How does a binder grip a surface where oily side chains lie among charges and exposed backbone? Nonpolar groups gain from being covered, while polar groups need new partners for the water they lose. That is the problem at this site on UPF0102 protein AMJ68_01540, from Pseudomonadota, and our binder is a nanobody. All structures and binding effects here are inferred by computation, not observed.

The target sequence is: MPAKHLQSGREAEDHARRYLARRGLKLVTRNYRSPYGEIDLIMRERDMLVFVEVRFRQNTEFGLAAETVGPRKQARLRATAEHYLMNTKGASDKPCRFDVVALAGDPTNGSINWYPDAF

The starting nanobody is: QVQLVESGGGLVQPGGSLRLSCVDSRSITNIALSNWYRQAPGKERELVAALSSRGVTRYADSVKGRFTISRDNAKNTVYLQMRDLKPEDTAVYYCNLIIWKGFQGNPWGQGTQVTVSS

A model of the two together, with the target as the first chain:
């Protein structure tokens, strides 16, 4: 993405975090990094760890393909989540899932779609 | 909830060896982690060994150099090879899988008893 979209990405992540928080998820950490990549949000729903990929697009006419995480990105996200699970005390036996939160148009006021257990 | 079947436990003398097996009868794919836990009487369950989908392993300090975790995907089986067993290794051993894209939760086995005594 062009450099000027970094602020939109951060706004979209915070919007996604608030959206999920209103739906009962609690923030564990954000921008978790590993040698393989980065996870935007790690949330908790009761005993379940929820790894969240936030996707933002300005064009509201984008179809389902823009909301899909491709296989290469999925592999990096999974490797990073595995890194978290193995290196965080008490996390390795927790049920977990990957969610996708897709935002379109305006990062703070546009449409939002939540895809639990997306991949 | 999918469950796993552990086997290979038993009574063994100190210094002996056992290999635990954990069979995934549903041929689960998208496994993130394969774990072995153990629980001794009156103690909390503890992680013994973990294996990632990329082959990265982690062991409890008390078993490093003596235990090896592995997975045979063709047999849908996770193994824990235990060598140089000590009385402190006496416990019920459980396997557990962390699975991506599943609505049935992460499966656990019923456990297999390992007893190390003379």
């Amino acid at each position: 993405m062009p450099a000027k979209h970094l602020q939109s990405g951060r706004e979209a992540e915070d919007h996604a975090r608030r959206y999920l928080a209103r739906r009962g998820l609690k923030l564990v950490t954000r921008n978790y990094r590993s040698p393989y990549g980065e996870i935007d949000l790690i949330m908790r729903e009761r005993d379940m760890l929820v790894f969240v990929e936030v996707r933002f697009r300005q064009n509201t006419e984008f179809g389902l393909a823009a909301e899909t995480v491709g296989p290469r990105k999925q592999a990096r996200l999974r490797a990073t989540a595995e890194h978290y699970l193995m290196n965080t005390k008490g996390a390795s036996d927790k049920p977990c899932r990957f969610d996708v939160v897709a935002l379109a148009g305006d990062p703070t006021n546009g449409s939002i779609n939540w895809y639990p257990d997306a991949f | 909830q999918v469950q796993l079947v552990e086997s290979g436990g038993g009574l063994v003398q100190p210094g002996g060896s056992l290999r635990l097996s954990c069979v995934d009868s549903r041929s689960i794919t998208n496994i993130a982690l394969s774990n072995w836990y153990r629980q001794a009487p009156g103690k909390e369950r503890e992680l013994v060994a973990a294996l990632s989908s990329r082959g990265v392993t982690r062991y409890a300090d008390s078993v490093k150099g003596r235990f090896t975790i592995s997975r045979d995907n063709a047999k849908n089986t996770v193994y824990l090879q235990m060598r140089d067993l000590k009385p402190e290794d006496t416990a019920v051993y459980y396997c557990n899988l962390i699975i991506w894209k599943g609505f049935q939760g992460n499966p656990w086995g019923q456990g297999t008893q390992v007893t190390v005594s003379s």

Numbering runs sequentially along each chain, without an antibody scheme. Each round makes one mutation in the reference, the best design so far, which begins as the starting nanobody.

## Round 1: R54L

The binder's R54, in CDR2, hydrogen-bonds to the backbone of target A75 and rests against A79. What happens with leucine?

The design ranks higher, and R54L enters the reference. Leucine lies against target Y36 instead, while binder S53 and W100 gain hydrogen bonds to target E82. An aromatic ring is probably a good partner for this nonpolar side chain.

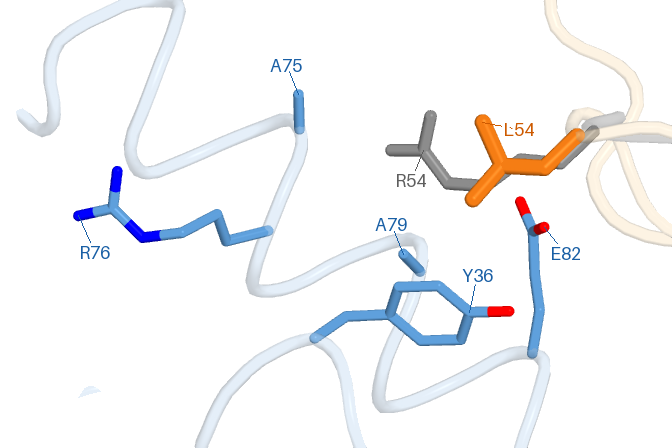
R54L near target Y36, A75 and A79, with the old side chain gray, the new one orange and target residues blue. Here and below, any dashes link polar atoms that lie close in one sampled model; some don't hold up in repeat predictions, and the text doesn't count them.

## Round 2: S52M

Nearby, binder S52 only grazes E82 and M86 on a target helix. What does the longer reach of S52M bring?

Computed binding goes down. Methionine contacts both residues and target Y36, but binder L33 and N35 lose their hold on target S92. The bulk seems to disturb the fit elsewhere.

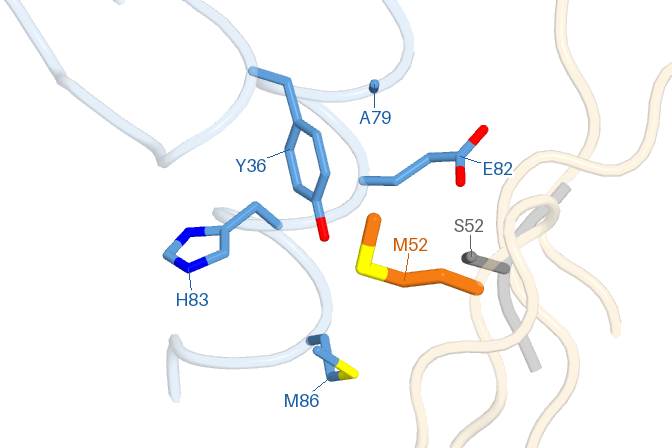
S52M beside target Y36, E82 and M86.

## Round 3: N35R

In CDR1, N35 hydrogen-bonds to the backbone of S92 in a target loop. Can arginine do the same job?

N35R is predicted to be severely damaging. The backbone bond survives, yet binder L33 and Y37 lose contact with target S92, and binder R58 loses its bond to target N87. Arginine is probably too long for this space.

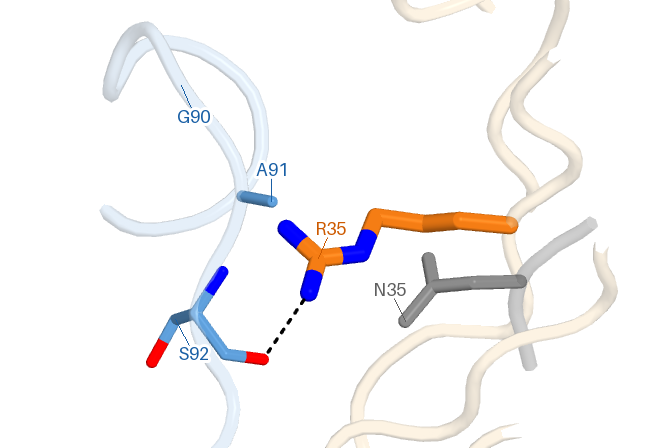
N35R with target G90, A91 and S92.

## Round 4: A50Y

A50, in CDR2, hardly reaches target M86. How does a tyrosine fare here?

A50Y is a much poorer predicted binder. Tyrosine meets target M86 and hydrogen-bonds to S92, but binder I98 leaves target D93 and binder W100 loses its bond to target E82. Accommodating the ring may shift CDR3.

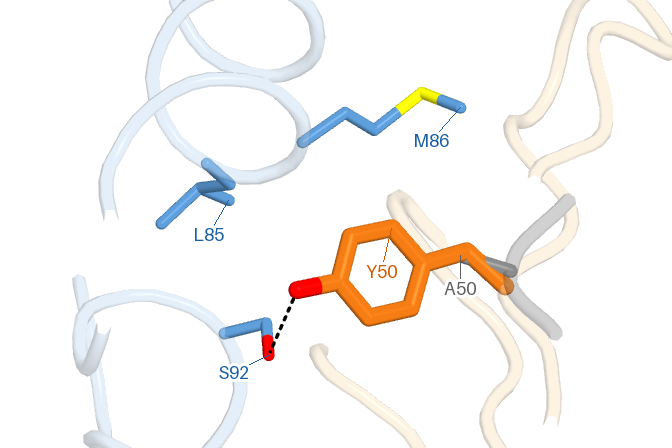
A50Y near target L85, M86 and S92.

## Round 5: I98R

The binder's I98, in CDR3, sits against target S92 and D93. What if I98R puts a positive charge beside that aspartate?

The mutation is computed to be unfavorable. Arginine bonds to the backbone of target S92 and K94 and touches D93, K94 and C96, without forming a salt bridge. Binder N35 loses its backbone bond, and binder W100 loses target F51 and R97. A long, charged side chain apparently unsettles its neighbors.

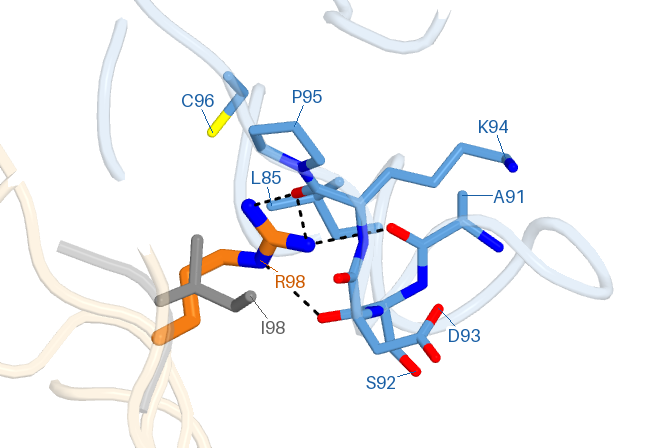
I98R beside target S92, D93, K94 and C96.

## Round 6: I98E

And the opposite charge, with I98E replacing the isoleucine against target S92 and D93?

This ranks far lower, and no reliable complex emerges, so there are no contacts to read. Repulsion from D93 is plausible, though the result with arginine suggests that either charge fits poorly.

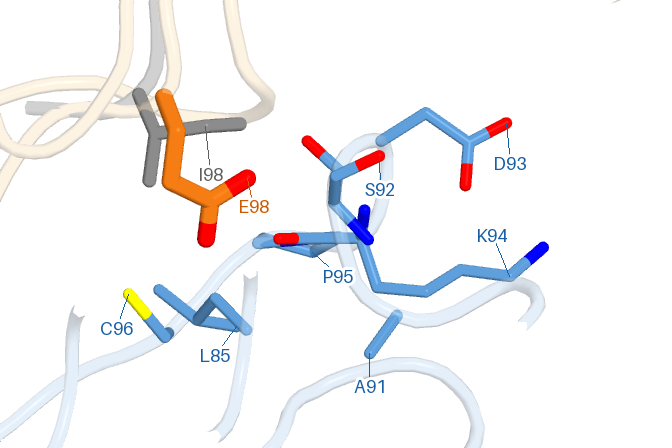
I98E with target S92, D93 and K94.

## Round 7: L33W

L33, in CDR1, spans target L85, M86 and S92. What does tryptophan make of this largely nonpolar patch?

Computed binding falls sharply, and the binder cannot be placed with confidence. The ring may be too large, but that remains a guess.

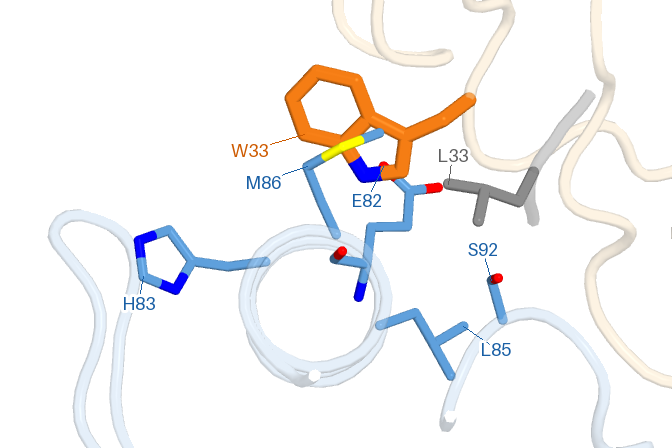
L33W near target L85, M86 and S92.

## Round 8: G102D

G102, in CDR3, just brushes target D117. Does it matter if G102D adds an acid?

The mutation is predicted to be tolerated, with no clear gain, so glycine stays. Aspartate also scarcely meets D117 and may remain mostly in water. New target contacts from binder K101 and F103 bring no evident benefit.

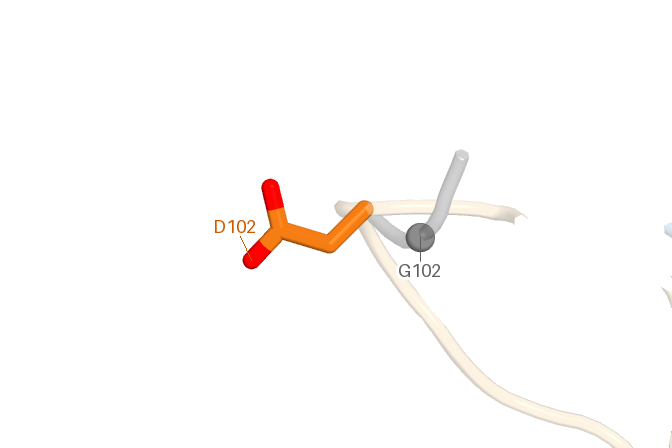
G102D, with no target residue close enough to be drawn.

## Round 9: S53K

S53, in CDR2, hydrogen-bonds to target E82 through both its backbone and its side chain. How does lysine compare as a partner for that glutamate?

S53K is computed to be strongly unfavorable and gives no dependable pose. Serine's short, close bonds probably need a geometry that lysine cannot supply, despite its complementary charge.

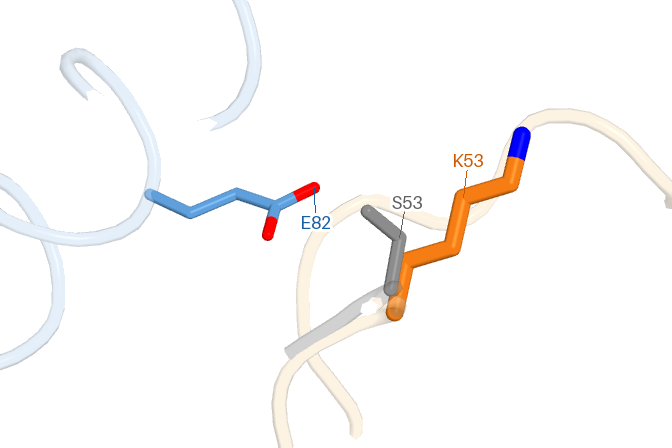
S53K beside target E82.

## Round 10: G102K

Back at binder G102, on the fringe of target D117, what does lysine do?

G102K ranks far lower. Lysine settles against target M48 rather than pairing with D117, and binder W100 loses its bond to target E82. Since aspartate is tolerated, lysine's length or charge may be responsible, but the contacts leave so large a drop unexplained.

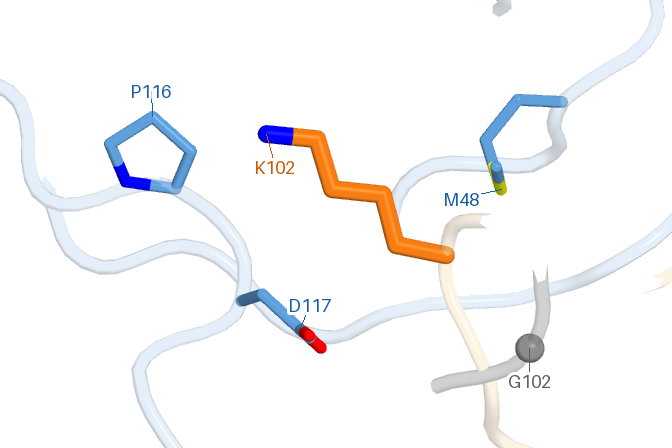
G102K near target M48, P116 and D117, with the old binder laid onto the new pose.

## Round 11: R58L

R58, in CDR2, lies against target M86 and hydrogen-bonds to its backbone and to N87. What follows from R58L?

Computed binding is essentially unchanged, and the reference keeps arginine. Leucine retains the M86 contact without the hydrogen bonds, suggesting that they add little over bonds to water.

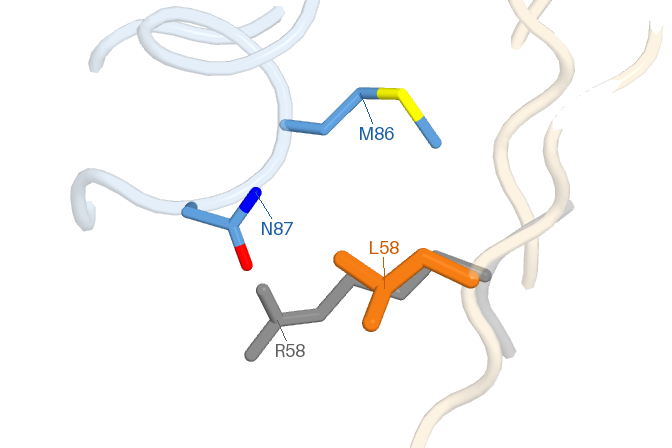
R58L with target M86 and N87.

## Round 12: N96S

The binder's N96, in CDR3, skims target S92 and D93. Does shortening it to serine make a difference?

N96S ranks about level and is not kept. Serine has no consistent target contact, and the small shifts around it seem to cancel out.

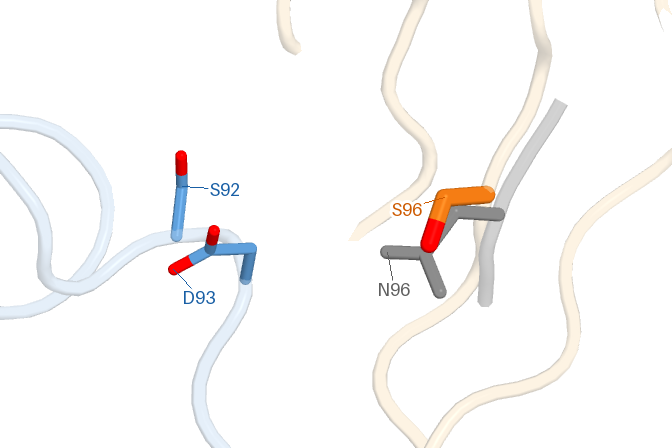
N96S near target S92 and D93.

## Round 13: L33T

What about a smaller, more polar residue where binder L33 meets target L85, M86 and S92?

L33T is a poorer predicted binder. Threonine keeps L85 and M86 but misses S92, and binder N35 loses its bond to that serine's backbone. Threonine may be too short to join helix and loop.

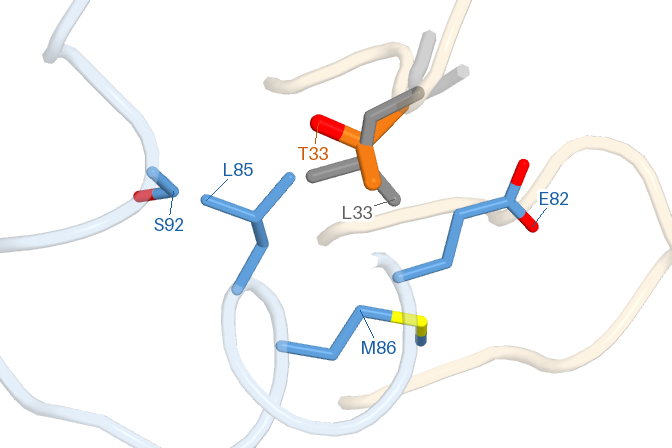
L33T beside target L85, M86 and S92.

## Round 14: I98V

I98V trims one carbon from the binder isoleucine touching target S92 and D93. Can so small a change register?

It is predicted to be advantageous and joins R54L in the reference. Valine keeps D93 and gives up S92, while binder N106 gains a bond to the backbone of target D93. A compact, uncharged residue may let the loop settle more comfortably than isoleucine or the charged alternatives do.

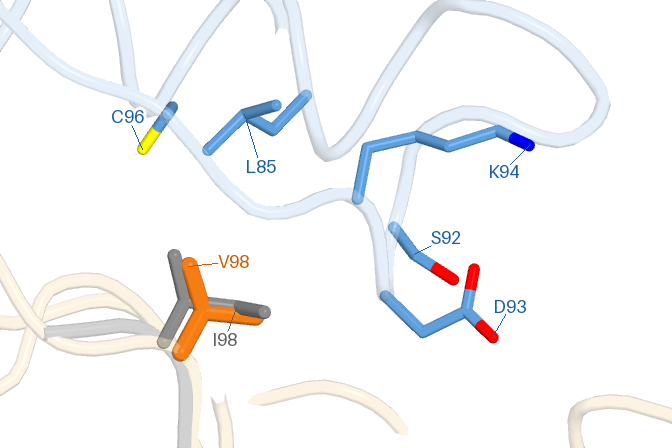
I98V with target S92, D93 and K94.

## Round 15: L33F

Binder L33 still spans target L85, M86 and S92. How does phenylalanine, nonpolar and smaller than tryptophan, perform?

L33F is computed to be highly unfavorable. The ring touches L85 and M86 but not S92. Binder Y37 loses its bond to target S92, and binder W100 loses target F51. With both rings and threonine ranking below it, leucine's size and shape appear to matter.

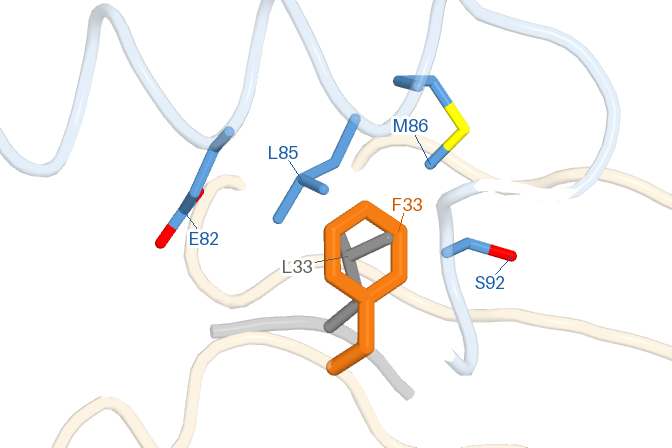
L33F near target L85, M86 and S92.

## Round 16: S52Y

What does an aromatic ring do in place of binder S52, with its faint contact to target E82 and M86?

S52Y ranks lower. Tyrosine reaches target E82, L85, M86 and S92, but binder L33 loses M86 and binder Y37 loses its S92 bond. Like methionine, it seems to gain contacts at its neighbors' expense.

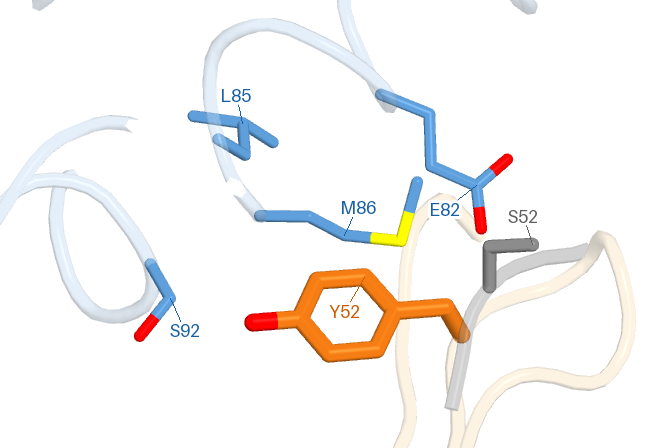
S52Y with target E82, L85, M86 and S92.

## Round 17: N106Q

N106, in CDR3, hydrogen-bonds to the backbone of target D93 and K94. N106Q offers the same amide, one carbon farther out. Are they interchangeable?

Computed binding goes down. Glutamine makes no lasting target contact, probably because its extra length puts the amide out of register with the backbone.

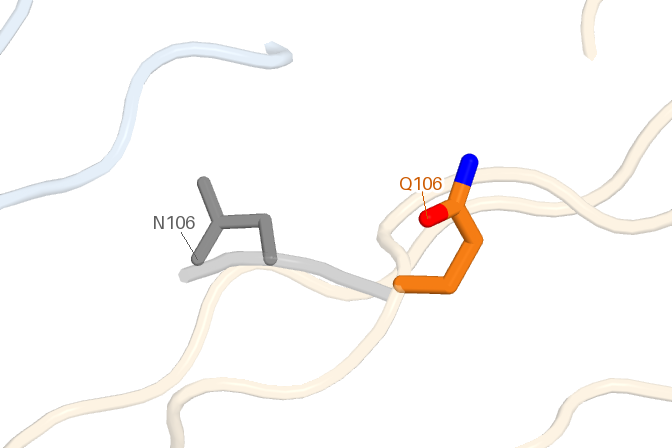
N106Q, with the old binder laid onto the new pose and no target residue close enough to be drawn.

## Round 18: V56D

V56, in CDR2, rests on target M86. What happens when V56D exchanges it for an acid?

The result is a better predicted binder and becomes the reference. Aspartate leaves M86 and hydrogen-bonds to target Y36, presumably at its hydroxyl. Other binder residues still cover the methionine, which may make the trade inexpensive.

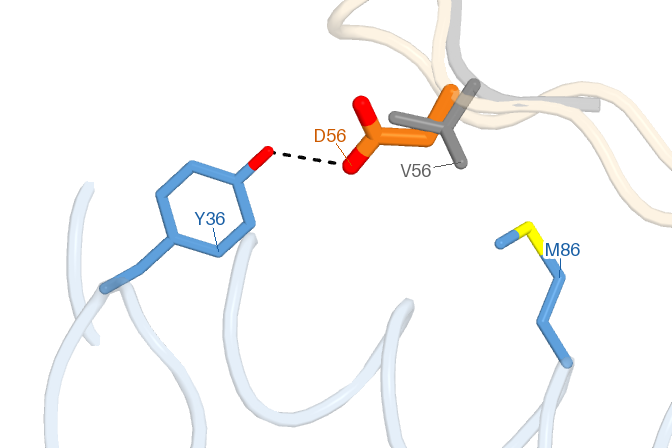
V56D beside target Y36 and M86.

## What the target wants

The best design overall carries R54L/V56D/I98V. It ranks far higher than the start and has a confidently predicted interface.

Its sequence is: QVQLVESGGGLVQPGGSLRLSCVDSRSITNIALSNWYRQAPGKERELVAALSSLGDTRYADSVKGRFTISRDNAKNTVYLQMRDLKPEDTAVYYCNLVIWKGFQGNPWGQGTQVTVSS

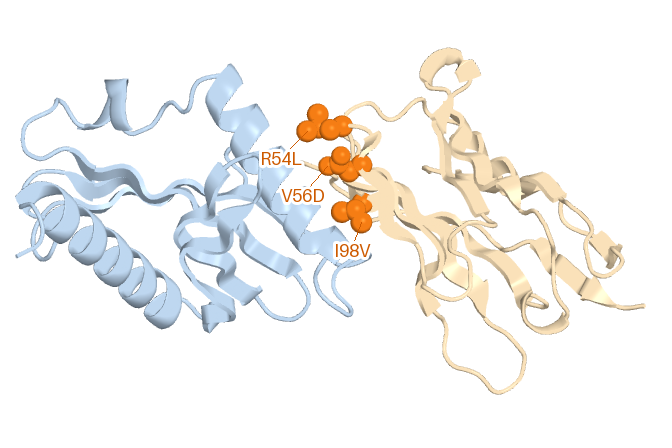
The final complex, with the target pale blue, the binder pale orange and the side chains that differ from the start as orange spheres.

Along the target helix, the predictions favor binder L33 against L85 and M86, and the short hydrogen-bonding S53 at E82. Target Y36 suits a nonpolar neighbor and a hydrogen-bond acceptor, supplied by binder L54 and D56. Binder W100 lies against target F51, R78, A81 and C96 to F98; it looks like an anchor, although no round mutates it.

At the target loop from S92 to K94, the predictions favor precisely placed polar groups from binder N35, Y37 and N106, with compact, uncharged V98 alongside. In the final model, the binder's framework also meets target D93 through W108 and a salt bridge from R45.

They disfavor bulk at binder positions 35, 50 and 52, rings or threonine at 33, either charge at 98, lysine at 53 or 102, and a longer amide at 106. On this surface, the predictions favor side chains that fit while preserving their neighbors' contacts.